The target is a DUF1801 domain-containing protein from Enterococcus.

Target sequence: MLKTDIQTFYPTYSALEKQKLTELQKLIHKIAEESQIEIVESTKWGQLSFATPNGTPLRIDRFSDTRIALFVHCQTHLIEDWRSLFSDTLNFSKNRAILFELDEPIPEEPLKICIDQAFNYHSKEKKG

Starting minibinder: QRRRRYREYEEERDRMMEAFEEFEAFEEEARRGGASPEEEALMERMEQEMDREFRQFKAAMEQQ

This is the structural model for those sequences.
Amino acid sequence: MLKTDIQTFYPTYSALEKQKLTELQKLIHKIAEESQIEIVESTKWGQLSFATPNGTPLRIDRFSDTRIALFVHCQTHLIEDWRSLFSDTLNFSKNRAILFELDEPIPEEPLKICIDQAFNYHSKEKKG
Amino acid sequence: QRRRRYREYEEERDRMMEAFEEFEAFEEEARRGGASPEEEALMERMEQEMDREFRQFKAAMEQQ
């Protein structure tokens, strides 16, 4: 169940930004439900954040005039891993974000893999 | 000028988010160690201050 209303939390964002952020919020919850993982939403520090019991936090926010982002902690290895797996289908910024164009659909299949890995980060952080 | 302003926004956001991430790790460790009521109050105050700063930062950029 979505706890945070994007319309009221990001009130000055454009209608398209709000719609896209809501789509991403819903997708994150859908993936958590499919994996039977509990999410706690937080709005501290001015960004919508998603915490899970064994994962590393996710955040969503505006990135630029034409893009929103899914952020992870920059100290994780997640963006590096995802860039290796999905360079053809996802766009990234440095070591902290997956980027989504406002005028393109969110690619759910690769994102499901990424978000599941974030949800299990502390369960799967061990190196081989 | 708008392009330059957006680059400045992105760089400052990155700096603030790094601070949030470091503080979040500190909070997790303190709570795992059994944070005292005084420690919890301090962390809450710092959270509120950081949240206010980020909201003010975003509002300032949107009013330009």

However plausible they look, all structures and binding effects here are computed rather than measured.

## Design 1

What do E10Y in the binder's first helix and R55E in its second do?

Prediction: Computed binding goes down. E10 originally rests against target F63, while R55 grazes target G46. The variant cannot be placed reliably, so its contacts offer no explanation.

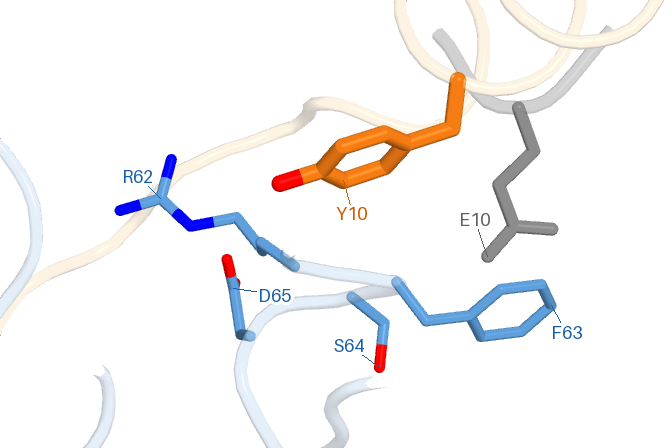
E10Y near target R62, F63, S64 and D65, with the old side chain gray, the new one orange and target residues blue. These views use one predicted model apiece and draw its polar contacts as dashes; the text counts only contacts that most of the models share.

## Design 2

What about R13G in the first helix and F54M in the second?

Prediction: The effect is about neutral, and neither swap is kept. Glycine gives up R13's hydrogen bonds to the target backbone and its packing against target F63 and F71. M54 keeps target W45 but loses G46 and Q47. New contacts elsewhere, including binder E21 against target W45, may compensate.

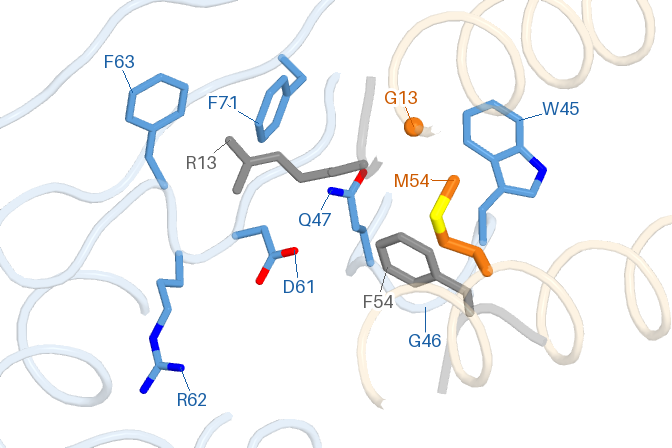
F54M and R13G, with target W45, G46, Q47, F63 and F71.

## Design 3

How do the first-helix neighbors M17L and E18H fare?

Prediction: The effect is negative. Beforehand, M17 touches target F71 and E18 forms a salt bridge with target R96. Losing that negative charge could be costly, though there is no dependable pose to check.

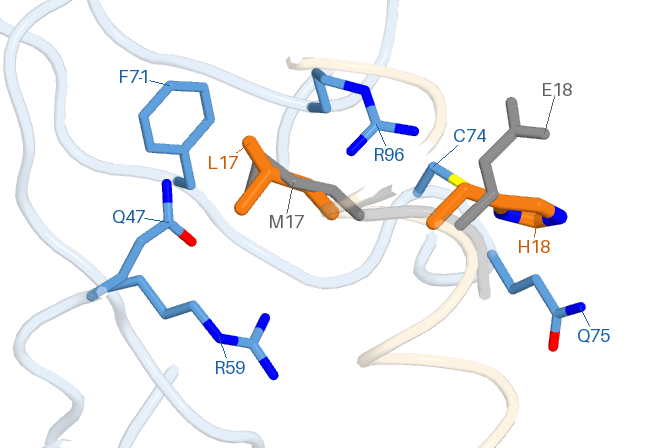
M17L and E18H laid onto the earlier pose, near target F71 and R96.

## Design 4

What happens with E10D, E21M and M50A?

Prediction: Modelled binding drops, and the pose is uncertain. Methionine cannot reproduce E21's salt bridge to target R96 or its hydrogen bond to the target backbone at C74. That may matter, but the swaps also shorten binder side chains beside target F63 and W45.

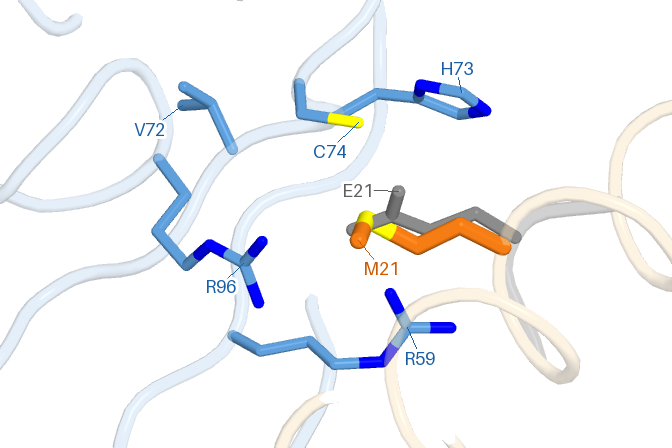
E21M among target R59, H73, C74 and R96.

## Design 5

Does pairing Y6H with E21Q change anything?

Prediction: Computed binding falls, with no trustworthy pose. Y6H replaces a hydrogen-bond partner of target D65, while E21Q keeps the side chain's shape but removes the charge facing target R96. Either could be responsible.

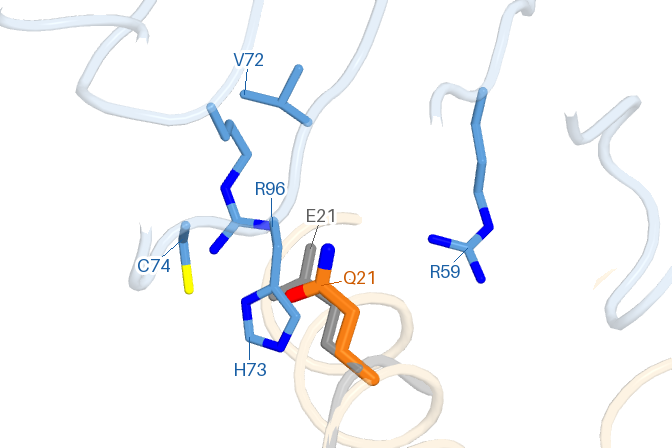
E21Q beside target R59, H73, C74 and R96.

## Design 6

What if M17L comes with E18D?

Prediction: The effect is positive, and this becomes the working design. L17 keeps methionine's contact with target F71 and also reaches target W45 and R96. D18 preserves the salt bridge to R96. Only position 18 differs from design 3, so aspartate is favored over histidine here, probably because its charge complements the arginine.

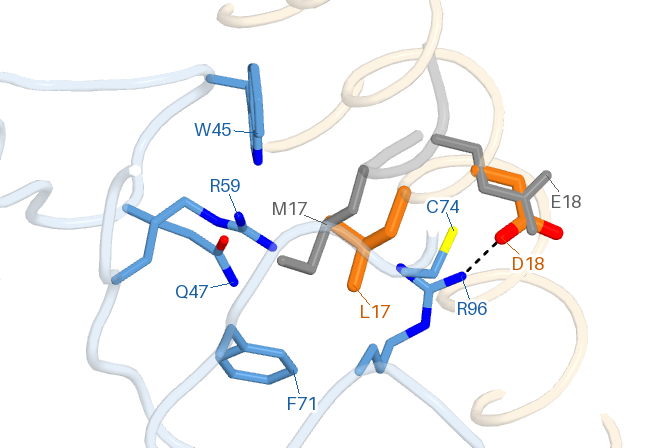
M17L and E18D, with target W45, F71 and R96.

## Design 7

Where do D14W and D51T lead?

Prediction: Computed binding goes down sharply. D14, in the first helix, pairs with the target's positive K94 and R96, a setting that probably suits a bulky, neutral ring poorly. D51, in the second, holds the target loop at W45 and G46. No reliable pose emerges, and neither swap is isolated.

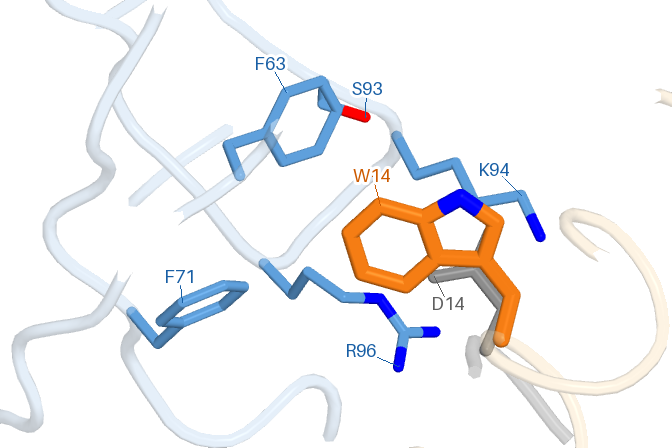
D14W near target F63, F71, K94 and R96.

## Design 8

How about E24D with D51S?

Prediction: Computed binding goes up, and both swaps join the working design. The shorter D24, in the first helix, retains target K44 and H73, adds a hydrogen bond to target W45, and takes over a salt bridge to target R59 from binder E21. S51 bonds to the target backbone at W45 instead of G46. Compact polar groups may fit this region better, though the credit cannot be divided.

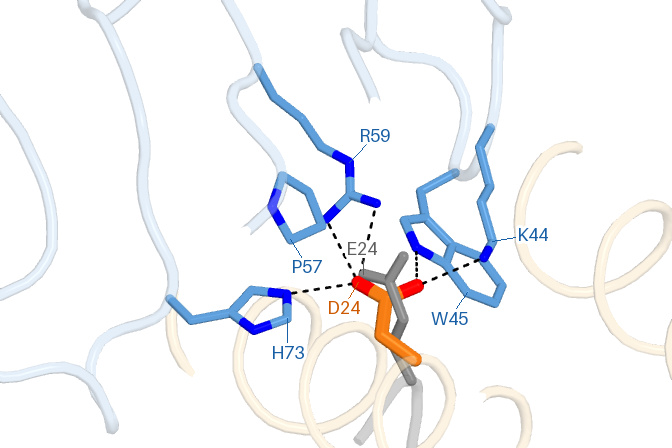
E24D among target K44, W45, R59 and H73.

## Design 9

What comes of E10R and D24M?

Prediction: The effect is strongly negative, and the binder's placement is unclear. E10 has no stable partner in the working design, so suspicion falls on D24M: methionine cannot supply salt bridges to target K44 and R59.

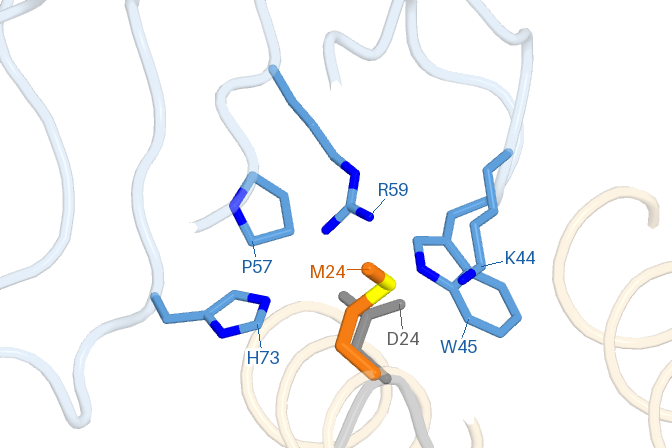
D24M overlaid on the earlier pose, with target K44, W45, R59 and H73.

## Design 10

How does the first helix respond to F20L, E21Q and E27R?

Prediction: Modelled binding falls steeply. The binder adopts a different pose, in which none of these positions holds the target. Previously F20 leaned on target W45, while E21 and E27 paired with target R96 and K44, respectively. Neutralizing one acid and reversing the other's charge may undo that match.

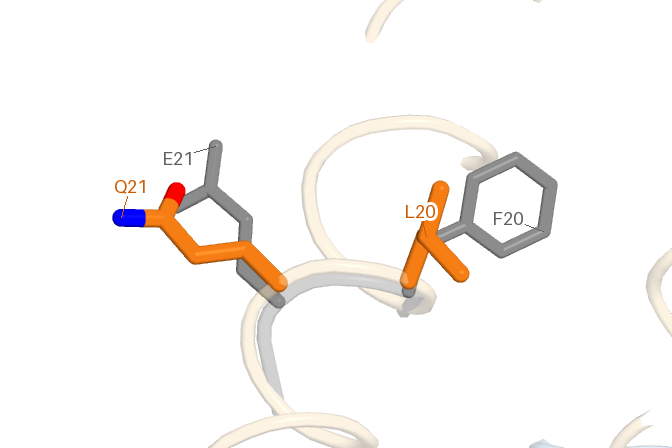
E21Q and F20L, with the old binder laid onto the new pose and no target residue close enough to draw.

## Design 11

What do E47N, M50A and E62D do in the second helix?

Prediction: Computed binding rises, and all three are carried forward. N47's amide adds hydrogen bonds to the target backbone at T43 and W45. A50 still touches target W45, and binder E27 and M46 now join it, perhaps because alanine leaves room. D62 keeps the salt bridge to target R62 but loses the hydrogen bond to target T12. The gain belongs to the combination.

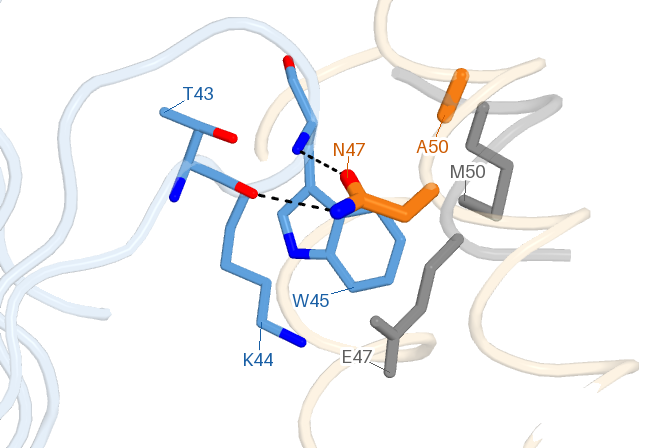
E47N and M50A beside target T43, K44 and W45.

## Design 12

What follows from E21Q with A50I?

Prediction: The effect on binding is negative. Q21 still hydrogen-bonds to the target loop around C74 but lacks the salt bridge to target R96. I50 touches target W45, as alanine does. The missing charge is a plausible cause, although isoleucine's bulk could contribute.

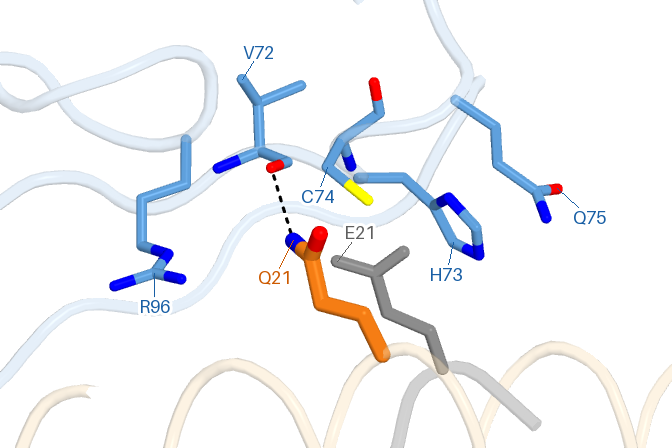
E21Q with target V72, H73, C74 and R96.

## Design 13

How do Y6S, E10R and S51D play out?

Prediction: Computed binding goes far down. S6 loses only glancing contacts, and R10 settles against target F63. D51 keeps the hydrogen bond to the target backbone at G46 but loses the one at W45. Binder F23's packing and D24's hydrogen bond with that tryptophan also disappear, suggesting a disturbed fit around it.

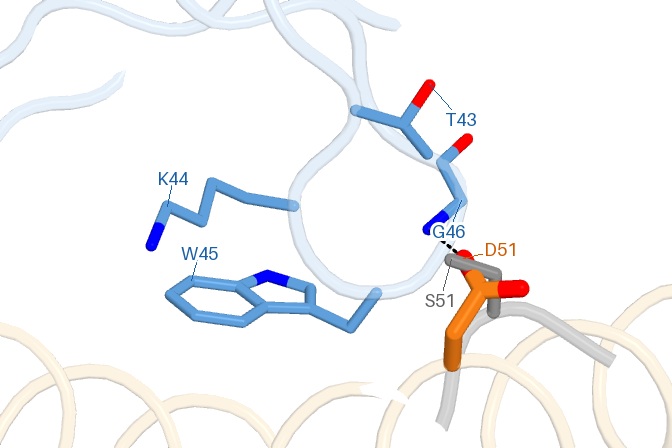
S51D next to target T43, K44, W45 and G46.

## Design 14

And Y6S, A19R and S51D?

Prediction: The effect is again strongly negative. R19 finds no lasting partner, D51 misses the backbone of target W45, and binder F23 loses that residue too. The repeat suggests serine suits position 51 better, but both designs also carry Y6S.

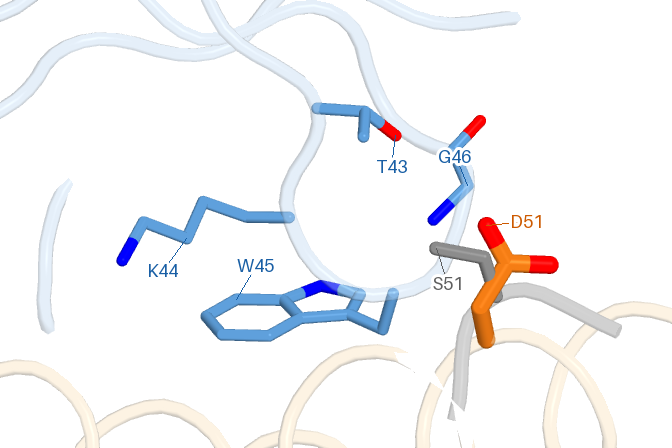
S51D with the target stretch from T43 to G46.

## Design 15

What does Y6S do alongside D24M?

Prediction: Expected binding drops heavily, and the pose shifts. Neither new side chain holds the target, so D24's links to target W45, R59 and H73 vanish. Binder L17 also leaves target F71. As in design 9, methionine seems poorly matched to this polar site.

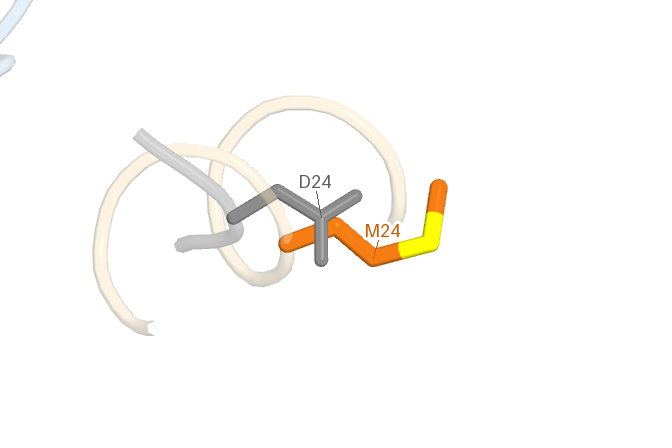
D24M, with the old binder laid onto the new pose and no target residue within drawing range.

## Design 16

What is the effect of L17F, D24S and R55F?

Prediction: Computed binding goes down a long way. F17 keeps leucine's partners, and F55 rests on target G46. S24 still bonds to target H73 but loses the salt bridge to target R59 and the hydrogen bond to target W45. Being small and polar may not be enough here, though the added rings could share the blame.

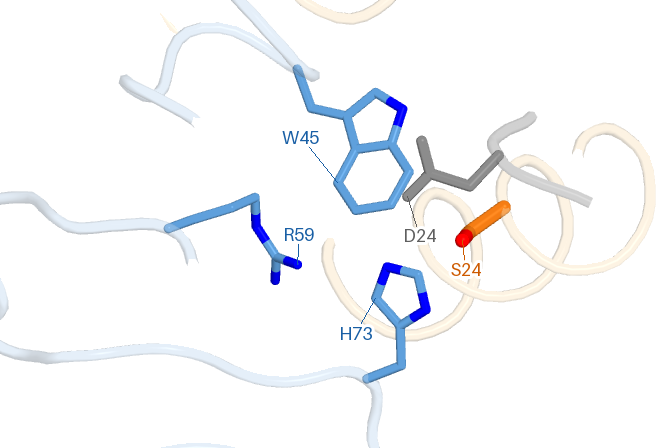
D24S facing target W45, R59 and H73.

## What the target wants

Design 11 is the overall best, with predicted binding far above the start. It carries M17L, E18D, E24D, E47N, M50A, D51S and E62D.

Final sequence: QRRRRYREYEEERDRMLDAFEEFDAFEEEARRGGASPEEEALMERMNQEASREFRQFKAAMDQQ

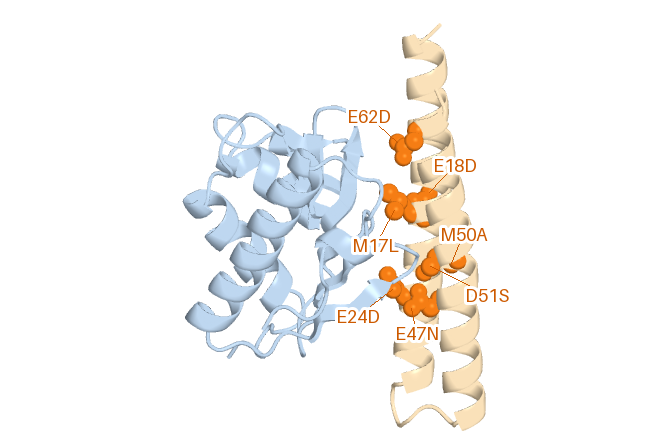
The final complex, with the target pale blue, the binder pale orange and side chains that differ from the start as orange spheres.

The predictions favor acids along the binder's first helix, facing the target's positive residues: D14 meets K94 and R96, D18 and E21 meet R96, D24 meets R59, and E27 meets K44. Among these acids, binder L17 supplies a nonpolar contact with target F71.

They also favor surrounding target W45 with binder F20, F23, M46 and a small A50, while compact polar groups at binder N47 and S51 hydrogen-bond to the nearby target backbone. Further along, binder F54 covers the same loop, and binder K58 and D62 pair with target D61 and R62.

Designs that remove the acid at binder position 14, 18, 21 or 24 all fare worse in the predictions, as do those combining Y6S with S51D. These are the changes to avoid, bearing in mind that every swap is tested in company with others.